Student: The target is adenosylcobinamide kinase from Bacilli: MQVIIGGAYNGKRKFVKEKLLNNSSTNIHFFEGEIPTSNMFSKEEIIVIGNFEKIILQNVHLEEEFIAEEVFHLIKKLNQQAQVICICTDIGRGVVPLLKEERKLRDTCGRLYQKLFSESESVIRVWYGIPQILKGEVL

The starting nanobody, numbered sequentially along its chain, is: QLQLVESGGGLVQAGGSLRLSCTASGSTTGMGWFRQGPGKEREFVASIREDDGSRYYVDSVKGRFTISRDNAKNTLYLQMNSLKSEDTAVYYCAALYREGWSLQSHWGKGTRVTVSS

Here is the predicted structure of the unmutated complex.
Amino acid sequence: MQVIIGGAYNGKRKFVKEKLLNNSSTNIHFFEGEIPTSNMFSKEEIIVIGNFEKIILQNVHLEEEFIAEEVFHLIKKLNQQAQVICICTDIGRGVVPLLKEERKLRDTCGRLYQKLFSESESVIRVWYGIPQILKGEVL
Amino acid sequence: QLQLVESGGGLVQAGGSLRLSCTASGSTTGMGWFRQGPGKEREFVASIREDDGSRYYVDSVKGRFTISRDNAKNTLYLQMNSLKSEDTAVYYCAALYREGWSLQSHWGKGTRVTVSS
Repeated sequence: MQVIIGGAYNGKRKFVKEKLLNNSSTNIHFFEGEIPTSNMFSKEEIIVIGNFEKIILQNVHLEEEFIAEEVFHLIKKLNQQAQVICICTDIGRGVVPLLKEERKLRDTCGRLYQKLFSESESVIRVWYGIPQILKGEVL
Repeated sequence: QLQLVESGGGLVQAGGSLRLSCTASGSTTGMGWFRQGPGKEREFVASIREDDGSRYYVDSVKGRFTISRDNAKNTLYLQMNSLKSEDTAVYYCAALYREGWSLQSHWGKGTRVTVSS
């Protein structure tokens, strides 16, 4: 499993698409704010999951660790059947938000991202189109 | 639409036991118990994952509470032993479930537990 992290509009999706074009023989599926069922895919396929904040906001009334664990588990199951790439928007930097819902979102995303980082072979930060390897090998 | 029906709440003396039940009307990916005490925010108590049976508990209930599930009846249980006055709360069942590829959540209406000294 691989993780691509960075701020909004930092070119994360472009970076992923460009890397995947260099491996043109692979079937690639993009999902935003959704997690497909794992039985639909095989090891030959690449599943790109983005917009985790949408998933978390839909369930923000639940406890942060409970949400993060359940989402992480679904991603792990999917990664057992296919090659998973997670696109993570870093929303935990800077000033603490004033609204409770926004604080819960930031906290839950942070919990989920730490779990994804620990599980992943590779973590790449993209900053204005420039990749920085945080974990694993140069791709 | 998913329905959750809790039962088993009541009045019990400190040191006593209660068993809560929650029946789901459909498939879930995970279920859990939450509680809200007087003047407090809702807090997580325990959860169980549907597919591997993994269980998690908040520290304050470890060794006293046991979460379990009857898959045939689609029913979640919380066995509460050695009850303390601080366990007095409304206990809510919660579930995560799929609607297509969207992950959704639902709460039960709650069941009241009162622990008297």

Tutor: Every structure and every change in binding we discuss is computed rather than measured.

Student: Does Gln104→Val in the binder leave binding intact?

Tutor: Yes, predicted binding is essentially untouched. Glutamine only grazes target Asn59, whereas valine rests against target Leu62. The pose shifts, and target Phe66 trades its contact with binder Ser47 for one with binder Phe44. The gains and losses may cancel, and the starting design remains the incumbent.

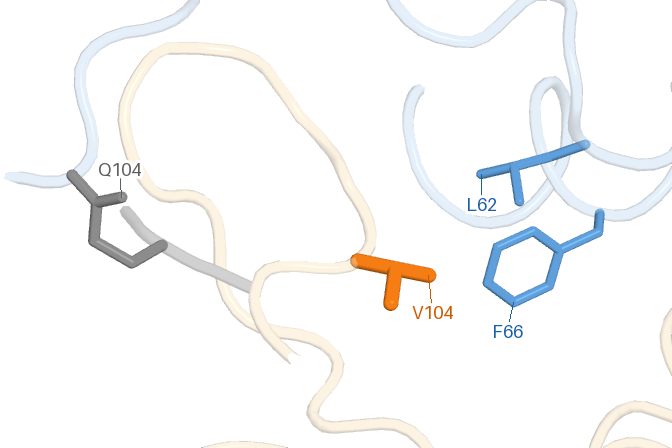
Gln104→Val near target Leu62 and Phe66, with the old binder laid onto the new pose, the old side chain gray, the new one orange and target residues blue. Here and below, any dashes link polar atoms that lie close in one sampled model; the text follows the consensus of the predictions, so the two can differ.

Student: Would Ser105→Asp be expected to raise or lower binding?

Tutor: Lower it, most likely, and by a lot. Serine hydrogen-bonds to target Asn59 and His61 and lies against Leu62, while the mutant has no reliable pose. A larger, charged group probably fits poorly where a small hydroxyl makes close polar contacts.

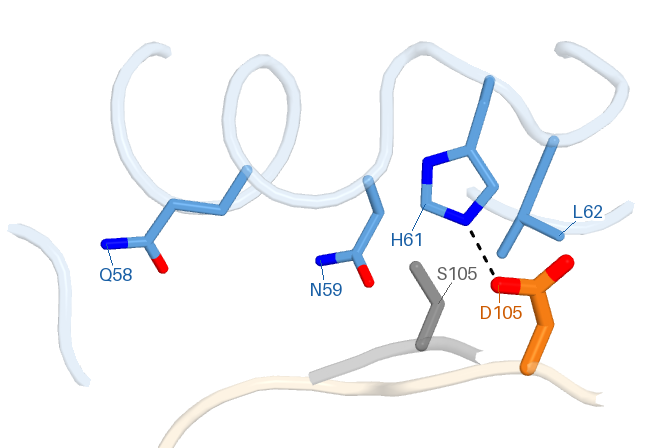
Ser105→Asp with target Gln58, Asn59, His61 and Leu62.

Student: I only have budget for mutants that improve binding. Does Asp51→Ser qualify?

Tutor: It doesn't; predicted binding goes down. Aspartate hydrogen-bonds to target His73 and forms a salt bridge with target Lys77. The mutant cannot be placed with confidence, but losing the negative charge beside that lysine is a plausible cost.

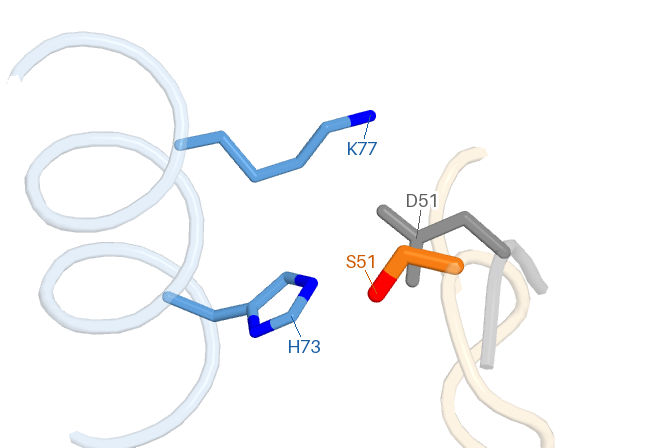
Asp51→Ser laid onto the earlier pose, with target His73 and Lys77.

Student: If we introduce Arg98→Asn, should we expect the binder to improve?

Tutor: No, expect a steep decline. Arginine hydrogen-bonds to the backbone of target Ile35 and leans on Thr37. No dependable pose emerges with asparagine, which may be too short to reach that target loop.

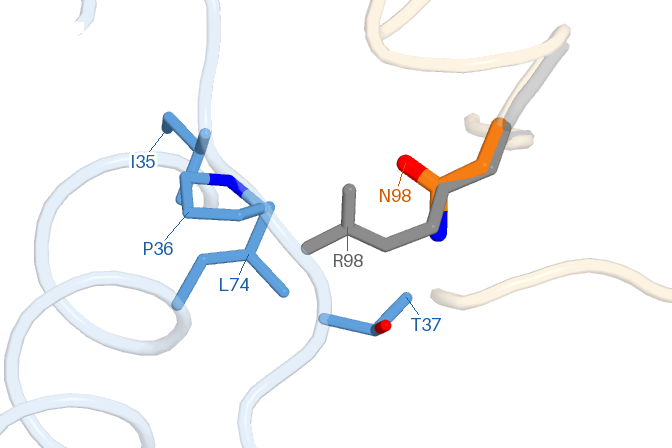
Arg98→Asn laid onto the earlier pose, with target Ile35, Pro36, Thr37 and Leu74.

Student: Is Gln104→Arg a neutral change as far as binding goes?

Tutor: No, it is predicted to be beneficial. Where glutamine only brushes target Asn59, arginine makes a hydrogen bond to target Gln58. Its long reach and polar tip probably supply what neither glutamine nor valine can here. This mutant becomes the incumbent.

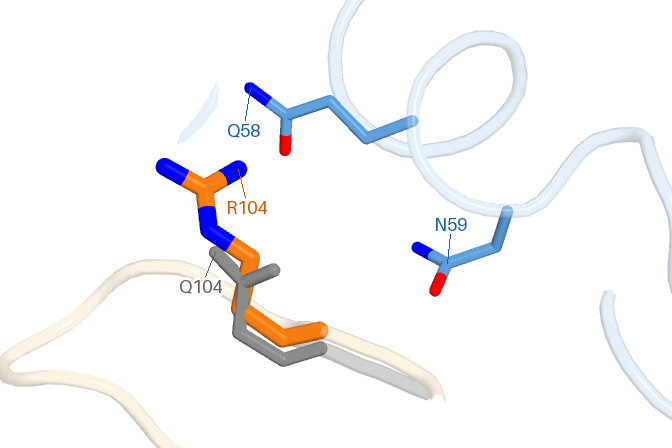
Gln104→Arg with target Gln58 and Asn59.

Student: Does Ala94→Gln leave binding intact?

Tutor: No, it severely impairs predicted binding. Alanine makes only slight contact with target Leu62, and the mutant has no trustworthy pose. Slight contact need not mean spare room: glutamine may crowd the interface or the binder's own fold, though the contacts don't settle this.

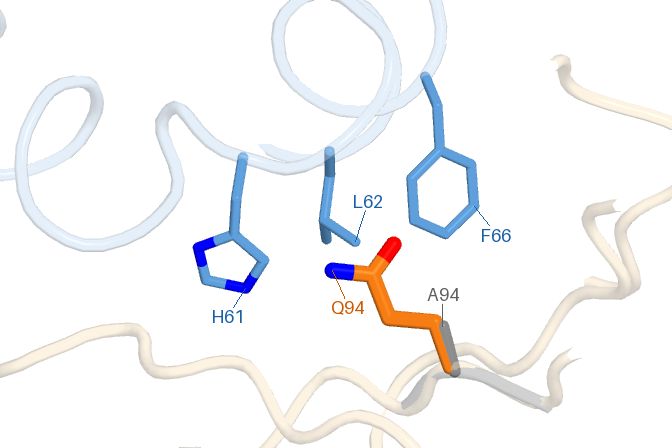
Ala94→Gln laid onto the earlier pose, with target His61, Leu62 and Phe66.

Student: Relative to the incumbent, would Thr29→Val raise or lower binding?

Tutor: Raise it, according to the prediction. Threonine hardly reaches target Glu70, while valine packs against target Leu74. Replacing a hydroxyl with a methyl keeps the branched shape and presumably offers that leucine a better hydrophobic partner. Val29 joins Arg104 in the incumbent.

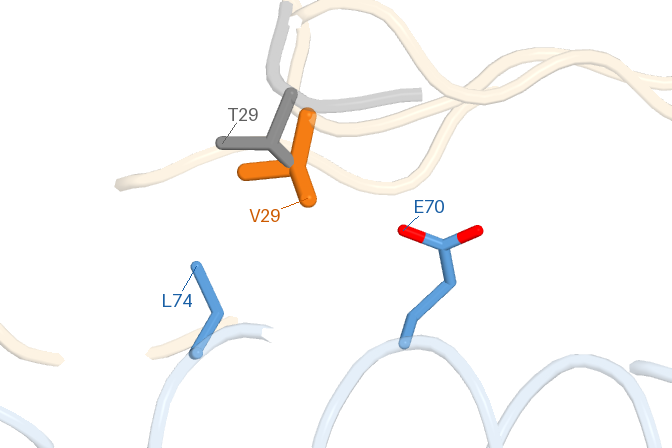
Thr29→Val with target Glu70 and Leu74.

Student: Does Ser47→Lys earn a place in my budget?

Tutor: It doesn't; computed binding is flat. Lysine keeps serine's contact with target Phe66 and adds salt bridges to target Glu69 and Glu70. The cost of taking charged groups out of water and restraining a flexible side chain may offset that attraction. The incumbent keeps Ser47.

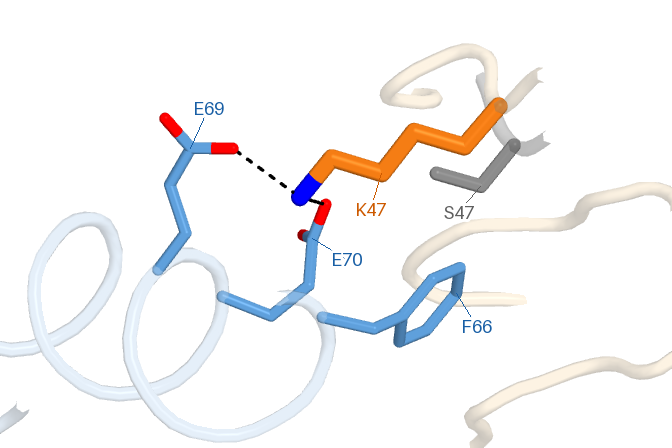
Ser47→Lys with target Phe66, Glu69 and Glu70.

Student: Should we expect an improvement from Trp101→Asn?

Tutor: No, expect no meaningful change. Tryptophan covers target Phe31, Glu34, Pro36 and Met40, and asparagine retains only Glu34 and Pro36. Both make a backbone-to-backbone hydrogen bond with target Ile35, which may matter more than the large ring. A new hydrogen bond from binder Arg98 to the backbone of target Pro36 could also compensate. Trp101 stays.

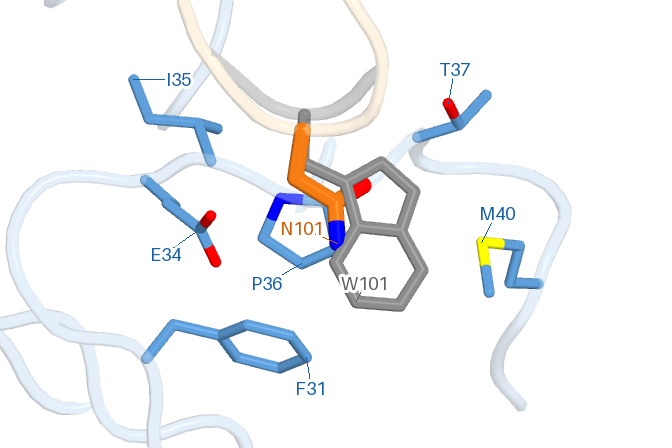
Trp101→Asn with target Phe31, Glu34, Ile35, Pro36, Thr37 and Met40.

Student: Is Arg98→Phe neutral for binding?

Tutor: No, the modelled effect is beneficial. Phenylalanine gives up arginine's hydrogen bond to the target backbone but settles against target Ile35, Thr37 and Leu74. Binder Ser105 and Trp107 also gain hydrogen bonds to target His61. The largely nonpolar patch seems to reward a side chain big enough to span it, which would fit asparagine's poor showing too. Phe98 is carried forward.

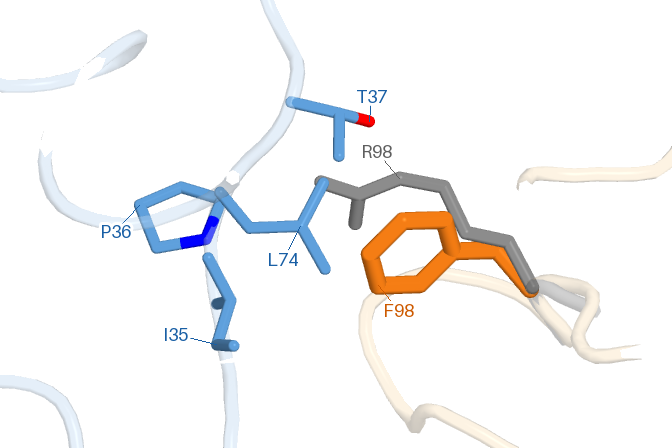
Arg98→Phe with target Ile35, Pro36, Thr37 and Leu74.

Student: Does binding stay intact with Leu103→Gly?

Tutor: No, it is predicted to suffer badly. Leucine nestles against target Ile55 and Leu74 while its backbone hydrogen-bonds to target Asn59. The mutant yields no convincing pose. Glycine removes the hydrophobic side chain and probably loosens the loop that presents that backbone.

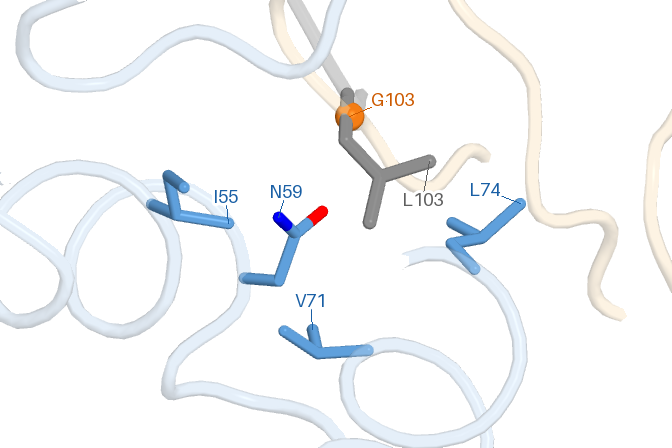
Leu103→Gly laid onto the earlier pose, with target Ile55, Asn59, Val71 and Leu74.

Student: Would Phe98→Ile be expected to raise or lower binding?

Tutor: Lower it sharply, most likely. Isoleucine only skims target Ile35, Thr37 and Leu74, all of which the ring packs against. Binder Trp101 also loses its packing with target Ile35, as does binder Leu103 with target Leu74. Being hydrophobic is apparently not enough here without the reach and shape.

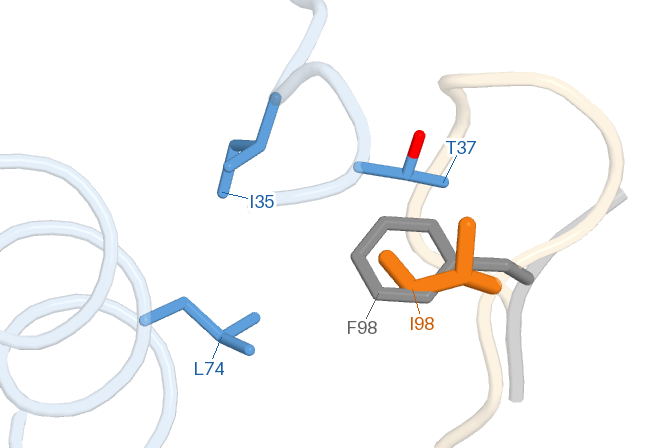
Phe98→Ile with target Ile35, Thr37 and Leu74.

Student: Does the pair Gly53→Val and Ser54→Val qualify for my budget?

Tutor: It qualifies; predicted binding goes up. Position 53 has no stable target contact before or after, while position 54 goes from none to lying against target Glu69. Binder Val29 and the backbone of Gly30 now engage target Glu70, and binder Phe34 meets target Phe66. In exchange, binder Arg49 loses its salt bridge to target Glu70, and binder Asp51 its polar links to target His73 and Lys77. Neither change is tested alone, so neither gets individual credit. Both enter the incumbent.

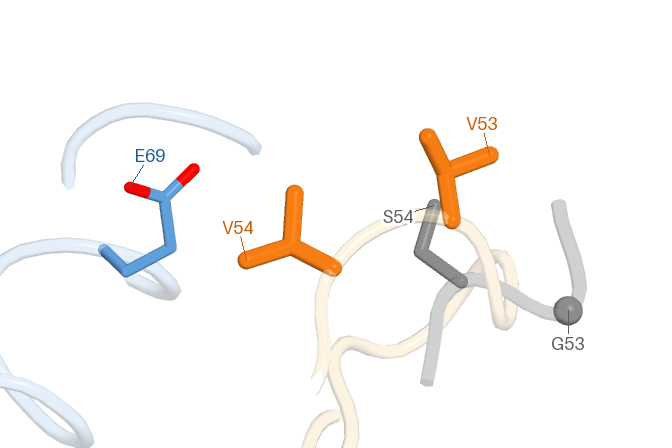
Gly53→Val and Ser54→Val with target Glu69.

Student: If we introduce Ser47→Val, should the binder improve?

Tutor: No, expect a large decline. Valine touches target Phe66 as serine does, but binder Val29 and Gly30 lose target Glu70, and binder Phe34 loses target Phe66. Since the longer lysine is tolerated in an earlier incumbent, the trouble may be branching next to the backbone more than size.

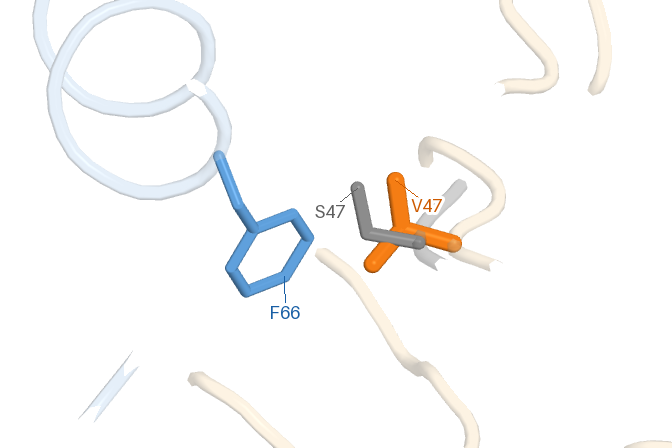
Ser47→Val with target Phe66.

Student: Is Arg49→Leu a neutral change?

Tutor: No, it is predicted to be strongly detrimental. Arginine lies along target Glu69 and His73 and forms a salt bridge with Glu69. Leucine touches target Glu69 and Glu70 but cannot pair with either charge, a likely reason for the drop. Binder Val54 also loses target Glu69, and binder Tyr56 its hydrogen bond to target Glu65.

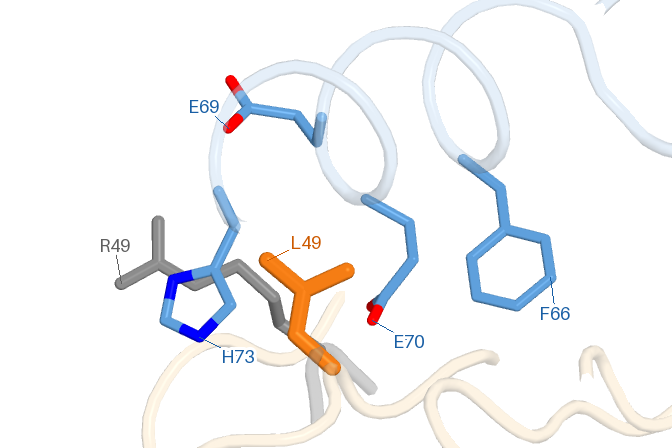
Arg49→Leu with target Phe66, Glu69, Glu70 and His73.

Student: Does Leu96→His leave binding intact?

Tutor: No, computed binding is heavily impaired. Leucine sits among target Asn59, Leu62, Phe66 and Glu70, and with histidine there is no reliable placement. A rigid, polar ring is probably a poor substitute beside the target's leucine and phenylalanine.

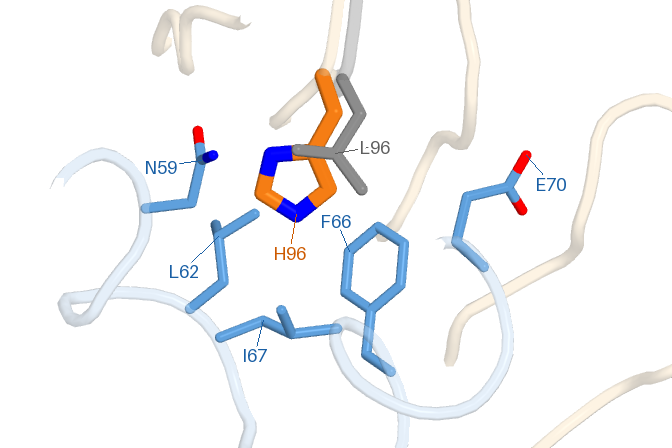
Leu96→His laid onto the earlier pose, with target Asn59, Leu62, Phe66, Ile67 and Glu70.

Student: Which design comes out best overall?

Tutor: The one carrying Thr29→Val, Gly53→Val, Ser54→Val, Arg98→Phe and Gln104→Arg. It is predicted to bind far better than the start, and its interface is modelled with confidence. Its sequence is: QLQLVESGGGLVQAGGSLRLSCTASGSTVGMGWFRQGPGKEREFVASIREDDVVRYYVDSVKGRFTISRDNAKNTLYLQMNSLKSEDTAVYYCAALYFEGWSLRSHWGKGTRVTVSS

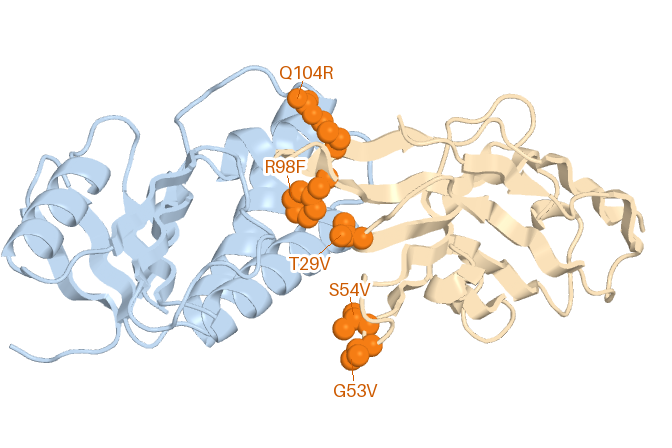
The whole final complex, with the target pale blue, the binder pale orange and side chains that differ from the start as orange spheres.

Student: What does this target want from a binder?

Tutor: The predictions favor well-fitted hydrophobic contacts: binder Leu96 against target Leu62 and Phe66, binder Leu103 against target Ile55 and Leu74, and an aromatic ring at binder position 98 spanning target Ile35 and Leu74. They also favor valine at 29 and the valine pair at 53 and 54.

Among polar groups, they favor binder Arg49 facing target Glu69, and a small serine at 105 bonding to target Asn59. Arginine is preferred at 104 and aspartate at 51, though the reasons are less secure. In the final model, Arg104 has no steady target contact, and binder Glu50 makes the polar links to target His73 and Lys77 in place of Asp51. Binder position 101 looks more forgiving, with its backbone pairing preserved by either side chain tried.

The predictions argue against asparagine or isoleucine at binder position 98, glycine at 103, histidine at 96, leucine at 49 and aspartate at 105. They also favor leaving binder Ala94 and Ser47 small: glutamine at 94 and valine at 47 are costly, and even the extra salt bridges of lysine at 47 bring no predicted gain.